Student: A phenylalanine sits amid a hydrophobic patch on this target, the retrotransposon gag domain-containing protein from Trichonephila. How does our minibinder meet it?

The target is: MPIQNFLDHFENICNSFEITEKQKIIFLTKLVSGPIATFIKSNPIPRSFPEFKLNLVREFGTQINPAEIHFQLAKTEKTSKETHIKYFYRMQDIASRINLEEEAEKFYIIKGLKEDRAIEMQLKSSIDI

The starting binder is: SEFDDMGLTPEERKFARMVLNLYRVLFEGGDVDEAIEEFERSDDPVYRRAARFAKVLVALLRPYGVLL

The two are predicted to dock like this:
């Protein structure tokens, strides 16, 4: 799970127990290690947890680049070791990382099949439903 | 000790210390569920509150493992 989602869940739990902003920072600081812990020690601690969270996400979050996702979709092909259904879910997982139009997603899925025309046309009909 | 820099009240410090004690059990590979149950049986409401909070946080952490 991305660091953003973890921090959001942590914050929600803390709020449910009426944990103060200072306590949220203390409790999170004790849960982390390695580069995250080093970053925290090297920087001023904000007074609000939302700002603390934004700093951590900015430093350690994965930045989604839409062009990179489009490139990944364009080069991804079904392997002989996976079923069509497994391939569809794998492509849908990649596509879900950005707000992709359904027709664009269908284009990439069909392109990556590299199968004969009859199978390709059948899949186009199924996706439309 | 390290809580003094954050300006916590005495009650907030006690609560934080109890929560972090339970986390130490988890990080050292101890039976955190048994430690939580011991805190839940305490006559001290600060221990019981710490146990309830720690139980929820441990459930959050288990899919990720320890953040190391």
């Amino acid at each position: 799970m991305p660091i953003q989602n973890f921090l959001d869940h942590f914050e929600n739990i803390c709020n449910s127990f009426e944990i103060t902003e200072k306590q949220k920072i203390i409790f999170l600081t004790k849960l982390v290690s390695g580069p995250i812990a080093t970053f925290i020690k090297s920087n001023p601690i904000p007074r609000s947890f939302p700002e603390f969270k934004l700093n951590l996400v900015r430093e350690f979050g994965t930045q989604i680049n839409p062009a990179e996702i489009h490139f990944q979709l364009a080069k991804t092909e079904k392997t002989s070791k996976e079923t069509h259904i497994k391939y569809f879910y794998r492509m849908q997982d990649i596509a879900s990382r950005i707000n992709l139009e359904e027709e664009a997603e269908k284009f990439y899925i069909i392109k990556g099949l590299k199968e004969d025309r009859a199978i390709e046309m059948q899949l186009k009909s199924s996706i439309d439903i | 000790s390290e809580f003094d820099d954050m300006g916590l009240t005495p009650e907030e410090r006690k609560f934080a210390r109890m929560v972090l004690n339970l986390y130490r059990v988890l990080f050292e590979g101890g039976d955190v569920d048994e430690a939580i149950e011991e805190f839940e049986r305490s006559d001290d409401p600060v221990y019981r509150r710490a146990a309830r909070f720690a139980k929820v946080l441990v459930a959050l952490l288990r899919p990720y493992g320890v953040l190391l």

Tutor: That is target Phe27, and the binder's first and third helices both lie against it. Target Phe6, Phe10, Ile13, Phe17 and Leu31 extend the patch, with Lys22 and Lys30 alongside. The structures are computed rather than measured, so read every effect on binding as a prediction.

Student: What happens with V19L in the first helix and L60A in the third?

Tutor: The mutant ranks lower, so the starting design remains the current lead. Binder Val19 rests on target Phe27, and Leu60 on target Phe6, His9, Phe10 and Ile13. The mutant cannot be placed reliably. Alanine may leave a hollow, but either substitution could be responsible.

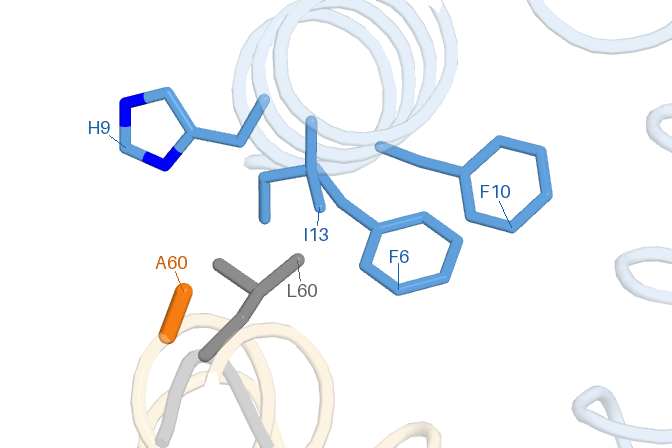
L60A, with the old side chain in gray, the new one in orange, and target Phe6, His9, Phe10 and Ile13 in blue. The close-ups each come from a single predicted structure, whose polar contacts are dashed; the text follows the consensus of the predictions, so the two can differ.

Student: And Y23E, in the first helix?

Tutor: The modelled interaction gets much stronger, and this becomes the current lead. Tyrosine touches target Leu31, whereas glutamate lies along target Lys30 and forms a salt bridge with it. A flexible polar side chain probably suits this edge. Other contacts shift too, with binder Glu12 gaining a hydrogen bond to target Thr20.

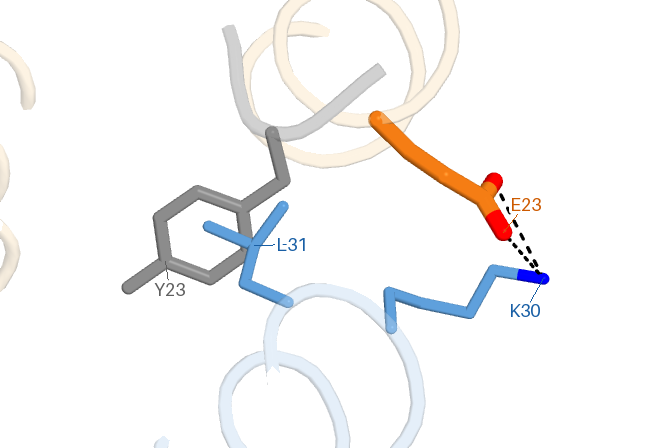
Y23E beside target Lys30 and Leu31, with the old binder laid onto the new pose.

Student: What about R49H with P63E?

Tutor: The pair is predicted to be helpful, and both are kept. In the third helix, His49 retains arginine's hydrogen bond to the backbone of target Phe17, and trades a salt bridge with target Glu18 for packing against Phe17. Position 63 has no lasting contact either way. The histidine ring may help, though its effect isn't isolated.

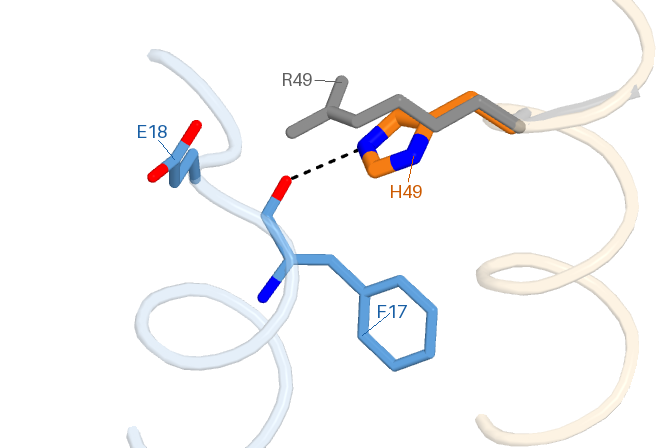
R49H with target Phe17 and Glu18.

Student: How does L61V, in the third helix, fare?

Tutor: It comes out behind in the prediction and is dropped. Leucine reaches target Phe6, Phe27, Leu31 and Val32, while valine reaches only Phe6, and the backbone bonds of the binder's tail rearrange. Valine seems too short for this pocket.

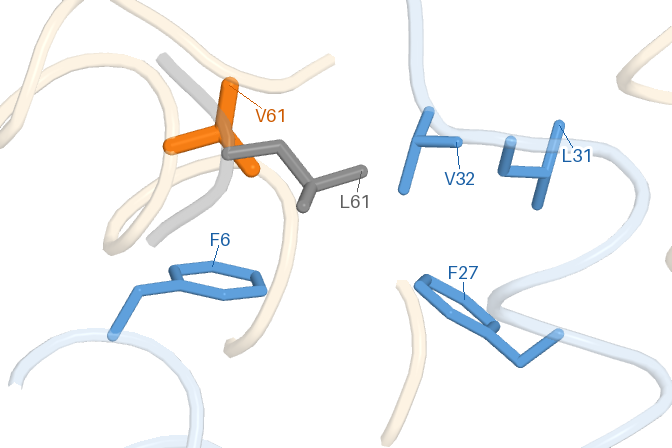
L61V among target Phe6, Phe27, Leu31 and Val32.

Student: What do G7Q and E23Q do together?

Tutor: They are predicted to be harmless, and the current lead stays. Loop position 7 keeps its backbone hydrogen bond to target Lys22. Gln23 still lies along target Lys30, with a hydrogen bond to its backbone replacing the salt bridge. That suggests charge alone doesn't explain the advantage over tyrosine.

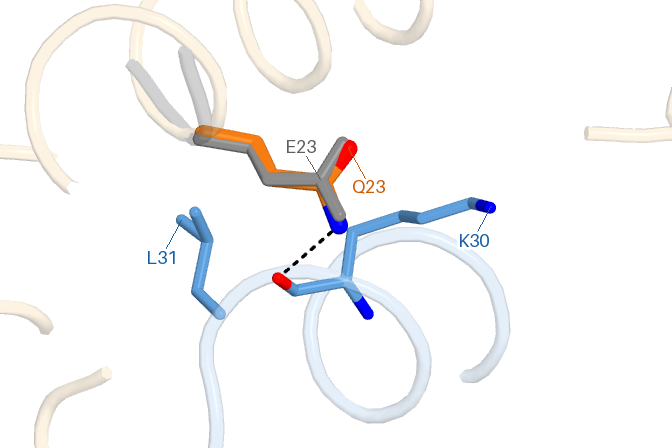
E23Q beside target Lys30 and Leu31.

Student: And A16L with L57A?

Tutor: This mutant is expected to be a stronger binder and becomes the current lead. In the first helix, Leu16 touches target Ile26, as alanine does. In the third, Ala57 keeps target Phe27 but gives up Phe10 and Ile13. Binder Glu2 and Phe3 now reach target Ile45, so the binder may settle differently, but the local contacts don't explain the gain.

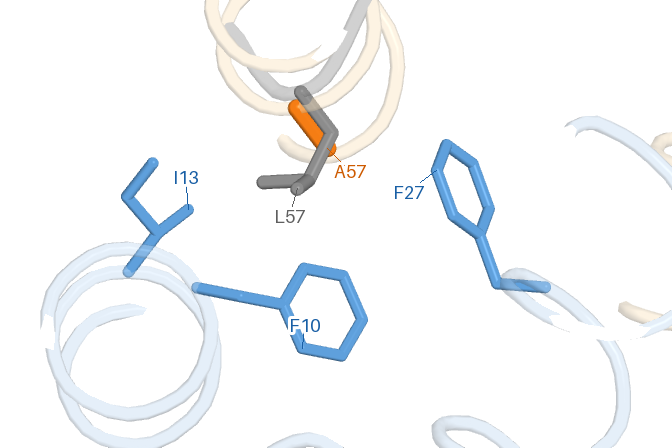
L57A with target Phe10, Ile13 and Phe27.

Student: What about E12R and L20I, both in the first helix?

Tutor: They are predicted to be very harmful, and neither is kept. Binder Glu12 hydrogen-bonds to target Thr20 and nestles against Lys22 and Gln23, while binder Leu20 leans on target Lys30. No dependable pose emerges for the mutant. Arginine may be repelled by Lys22, though isoleucine could contribute.

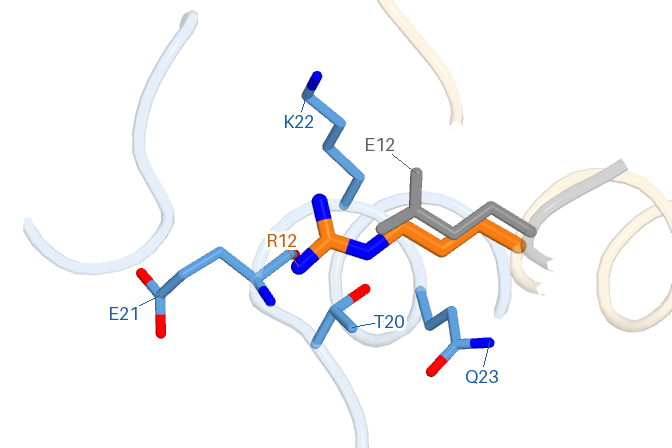
E12R near target Thr20, Glu21, Lys22 and Gln23, with the mutant laid onto the earlier design's pose.

Student: How about E23D with L61F?

Tutor: The mutant ranks about level, so the current lead is unchanged. Aspartate preserves the salt bridge to target Lys30. Phe61 keeps leucine's partners and adds target Phe10 and Leu28. The pocket apparently accepts a larger hydrophobic group, with no net gain in this pairing.

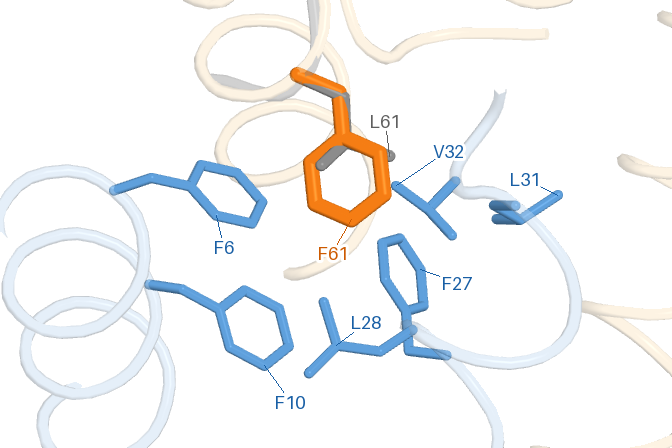
L61F among target Phe6, Phe10, Phe27, Leu28, Leu31 and Val32.

Student: What does F53M do in the third helix?

Tutor: The modelled interaction gets much weaker, so Phe53 stays. Its ring fits among target Phe10, Ile13, Cys14, Phe17, Ile19 and Phe27, whereas the mutant has no convincing placement. Methionine is also hydrophobic, but probably lacks the broad, rigid shape this aromatic pocket suits.

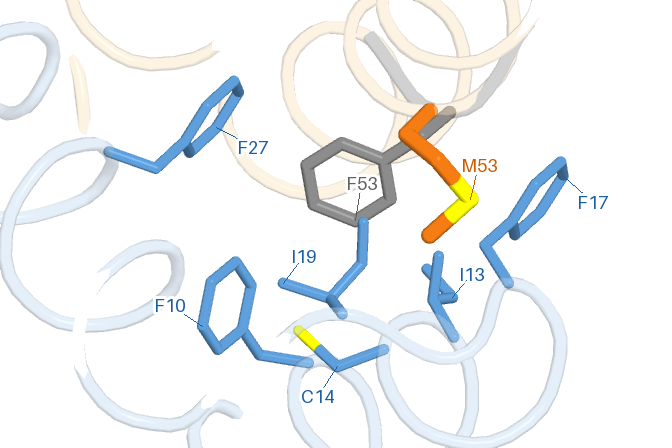
F53M laid onto the earlier design's pose, among target Phe10, Ile13, Cys14, Phe17, Ile19 and Phe27.

Student: And F3L with L68V, at opposite ends of the binder?

Tutor: The prediction hardly moves, and neither is adopted. Leu3 keeps target Ile26, Lys30 and Ile45 but loses Thr29, and binder Glu2 loses its salt bridge to Lys30. Val68, like leucine, touches target Leu31 and bonds to it backbone to backbone. Both ends seem tolerant of smaller hydrophobic residues.

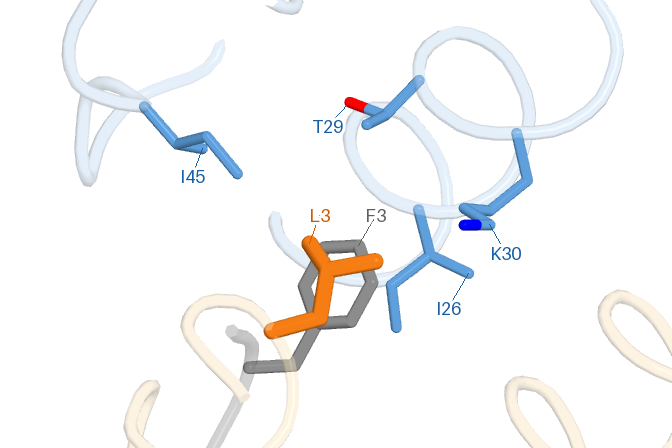
F3L with target Ile26, Thr29, Lys30 and Ile45.

Student: What happens with L20D and L68A?

Tutor: These are predicted to be harmless, leaving the current lead in place. Asp20 stays against target Lys30 and adds a salt bridge, but binder Glu2 loses its own, so the effects may cancel. Ala68 retains the packing and backbone bond with target Leu31, which apparently need little side chain.

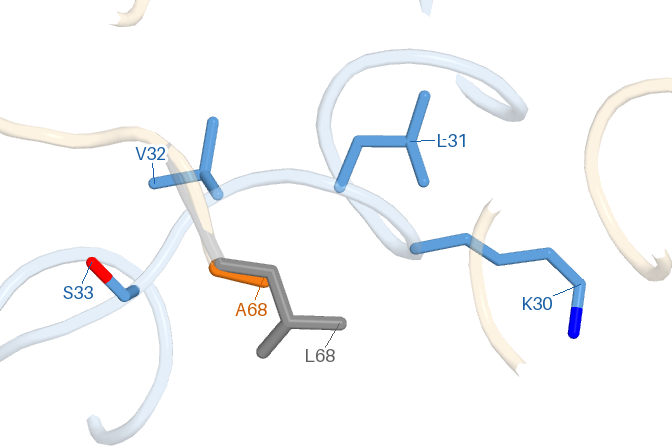
L68A near target Lys30, Leu31, Val32 and Ser33.

Student: How does E12L fare alone?

Tutor: It ranks far lower and is discarded. Leucine's side chain cannot make glutamate's hydrogen bond to target Thr20, and the mutant's pose is uncertain. Together with the arginine mutant, this suggests that the spot favors an acidic hydrogen-bond acceptor beside target Lys22.

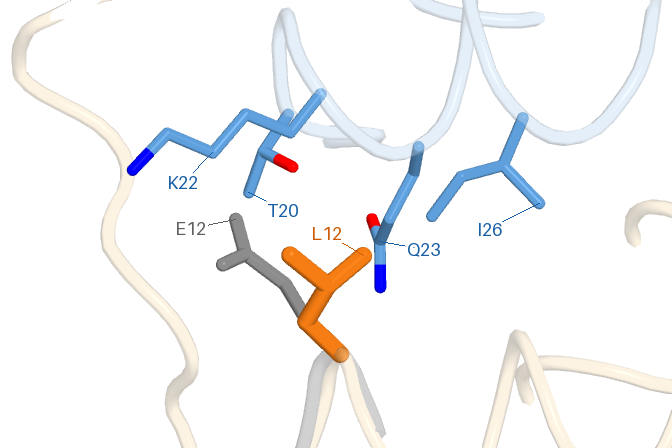
E12L laid onto the earlier design's pose, near target Thr20, Lys22, Gln23 and Ile26.

Student: What about the binder substitutions F27E and D31S?

Tutor: Binding is expected to be about the same, and neither is carried forward. Binder position 27, in the first helix, and position 31, in a loop, make no persistent target contact before or after, which probably explains the indifference.

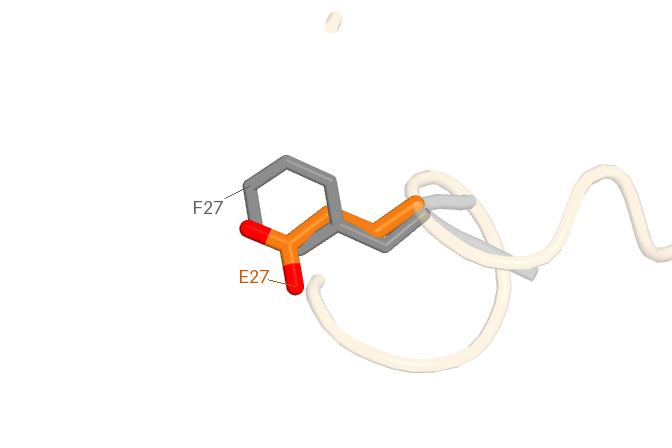
F27E on the binder, with no target residue close enough to be drawn.

Student: And L8V with F53I?

Tutor: This mutant comes out far behind in the prediction and is set aside. Loop residue Leu8 rests on target Lys22 and Ile26, which valine no longer holds. Ile53 keeps only target Ile19 and Phe27, and binder Glu12 loses its bond to target Thr20. Both smaller side chains plausibly underfill their sites, but their shares can't be separated.

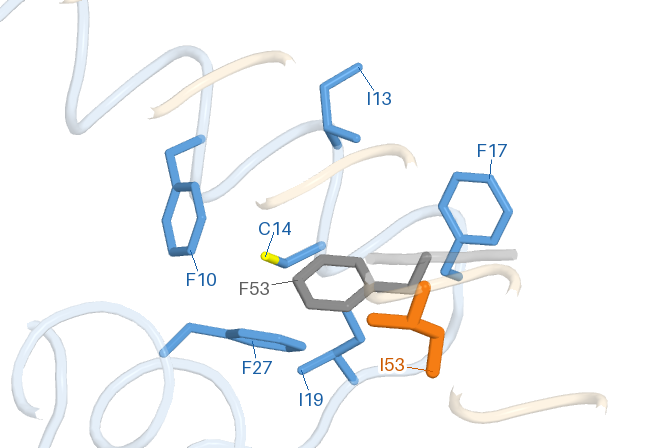
F53I among target Phe10, Ile13, Cys14, Phe17, Ile19 and Phe27.

Student: What do L60E and V66K do?

Tutor: The mutant is expected to be a much weaker binder, so the current lead stands. Glu60 hydrogen-bonds to target His9 and still touches Ile13, but loses Phe6 and Phe10. In the tail, Lys66 keeps the backbone bonds to target Ser33 while exchanging Phe6 for Ile36. The likely cost is putting charges where hydrophobic residues cover aromatic rings.

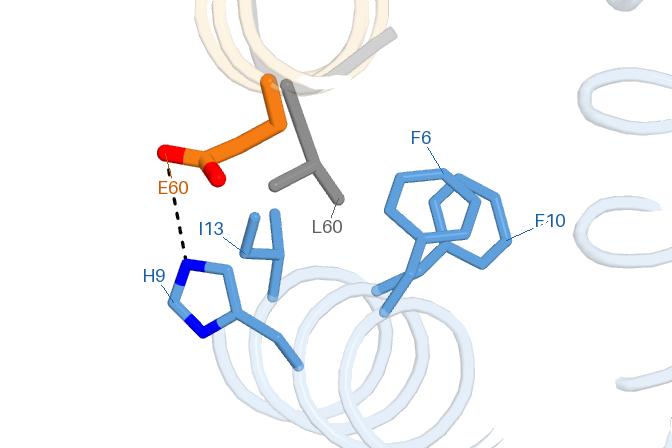
L60E with target Phe6, His9, Phe10 and Ile13.

Student: How about V66F?

Tutor: It ranks about the same and isn't adopted. Phenylalanine keeps valine's contact with target Phe6 and its backbone bonds to Ser33, and adds Ile36. Meanwhile binder Leu61 loses target Val32 and binder Tyr64 loses target Met1, perhaps offsetting the addition.

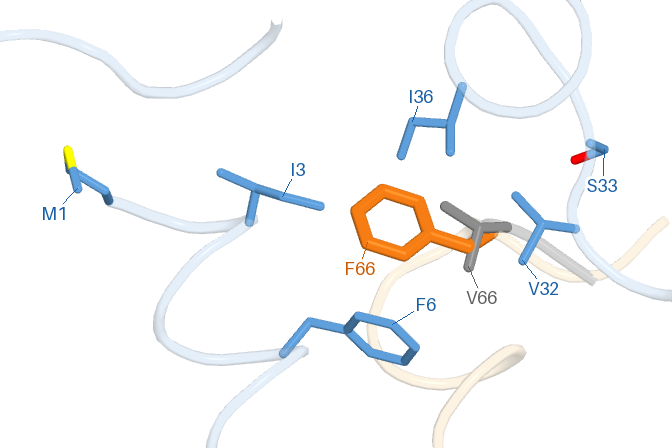
V66F near target Met1, Ile3, Phe6, Val32, Ser33 and Ile36.

Student: Which design ranks highest overall?

Tutor: The one carrying A16L, Y23E, R49H, L57A and P63E. It ranks far higher than the start, and its interface is confidently predicted.

Its sequence is: SEFDDMGLTPEERKFLRMVLNLERVLFEGGDVDEAIEEFERSDDPVYRHAARFAKVAVALLREYGVLL

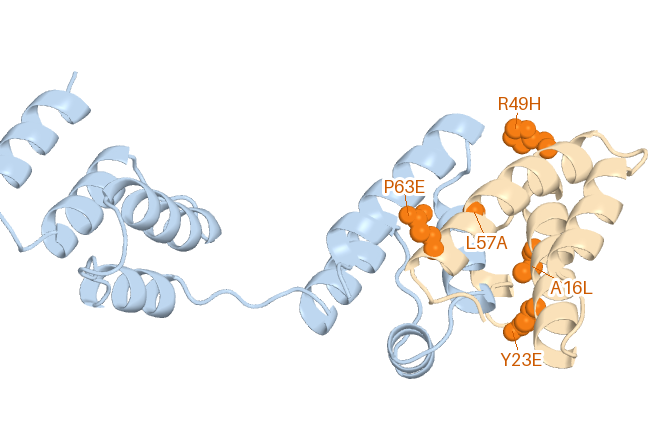
The whole final complex, with the target in pale blue, the binder in pale orange, and side chains that differ from the start as orange spheres.

Student: So what does this target want from a binder?

Tutor: The predictions favor a hydrophobic face on the third helix. That means phenylalanine at binder position 53 for the pocket lined by target Phe10, Phe17 and Phe27, leucine at 60 over target Phe6 and Phe10, and leucine or phenylalanine at 61. Bulk isn't needed everywhere, since alanine serves at 57 when paired with Leu16.

Around that core, they favor binder Glu12 beside target Thr20, and a polar residue at 23, such as glutamate, aspartate or glutamine, facing target Lys30. Binder Leu8 and His49 also look useful, though that evidence comes from paired substitutions. The tail holds target Leu31 and Ser33 largely through its backbone and accepts various nonpolar side chains.

They disfavor tyrosine at 23, giving up the acid at 12, replacing the ring at 53 and shortening 61. Shrinking or charging position 60 is probably also best avoided.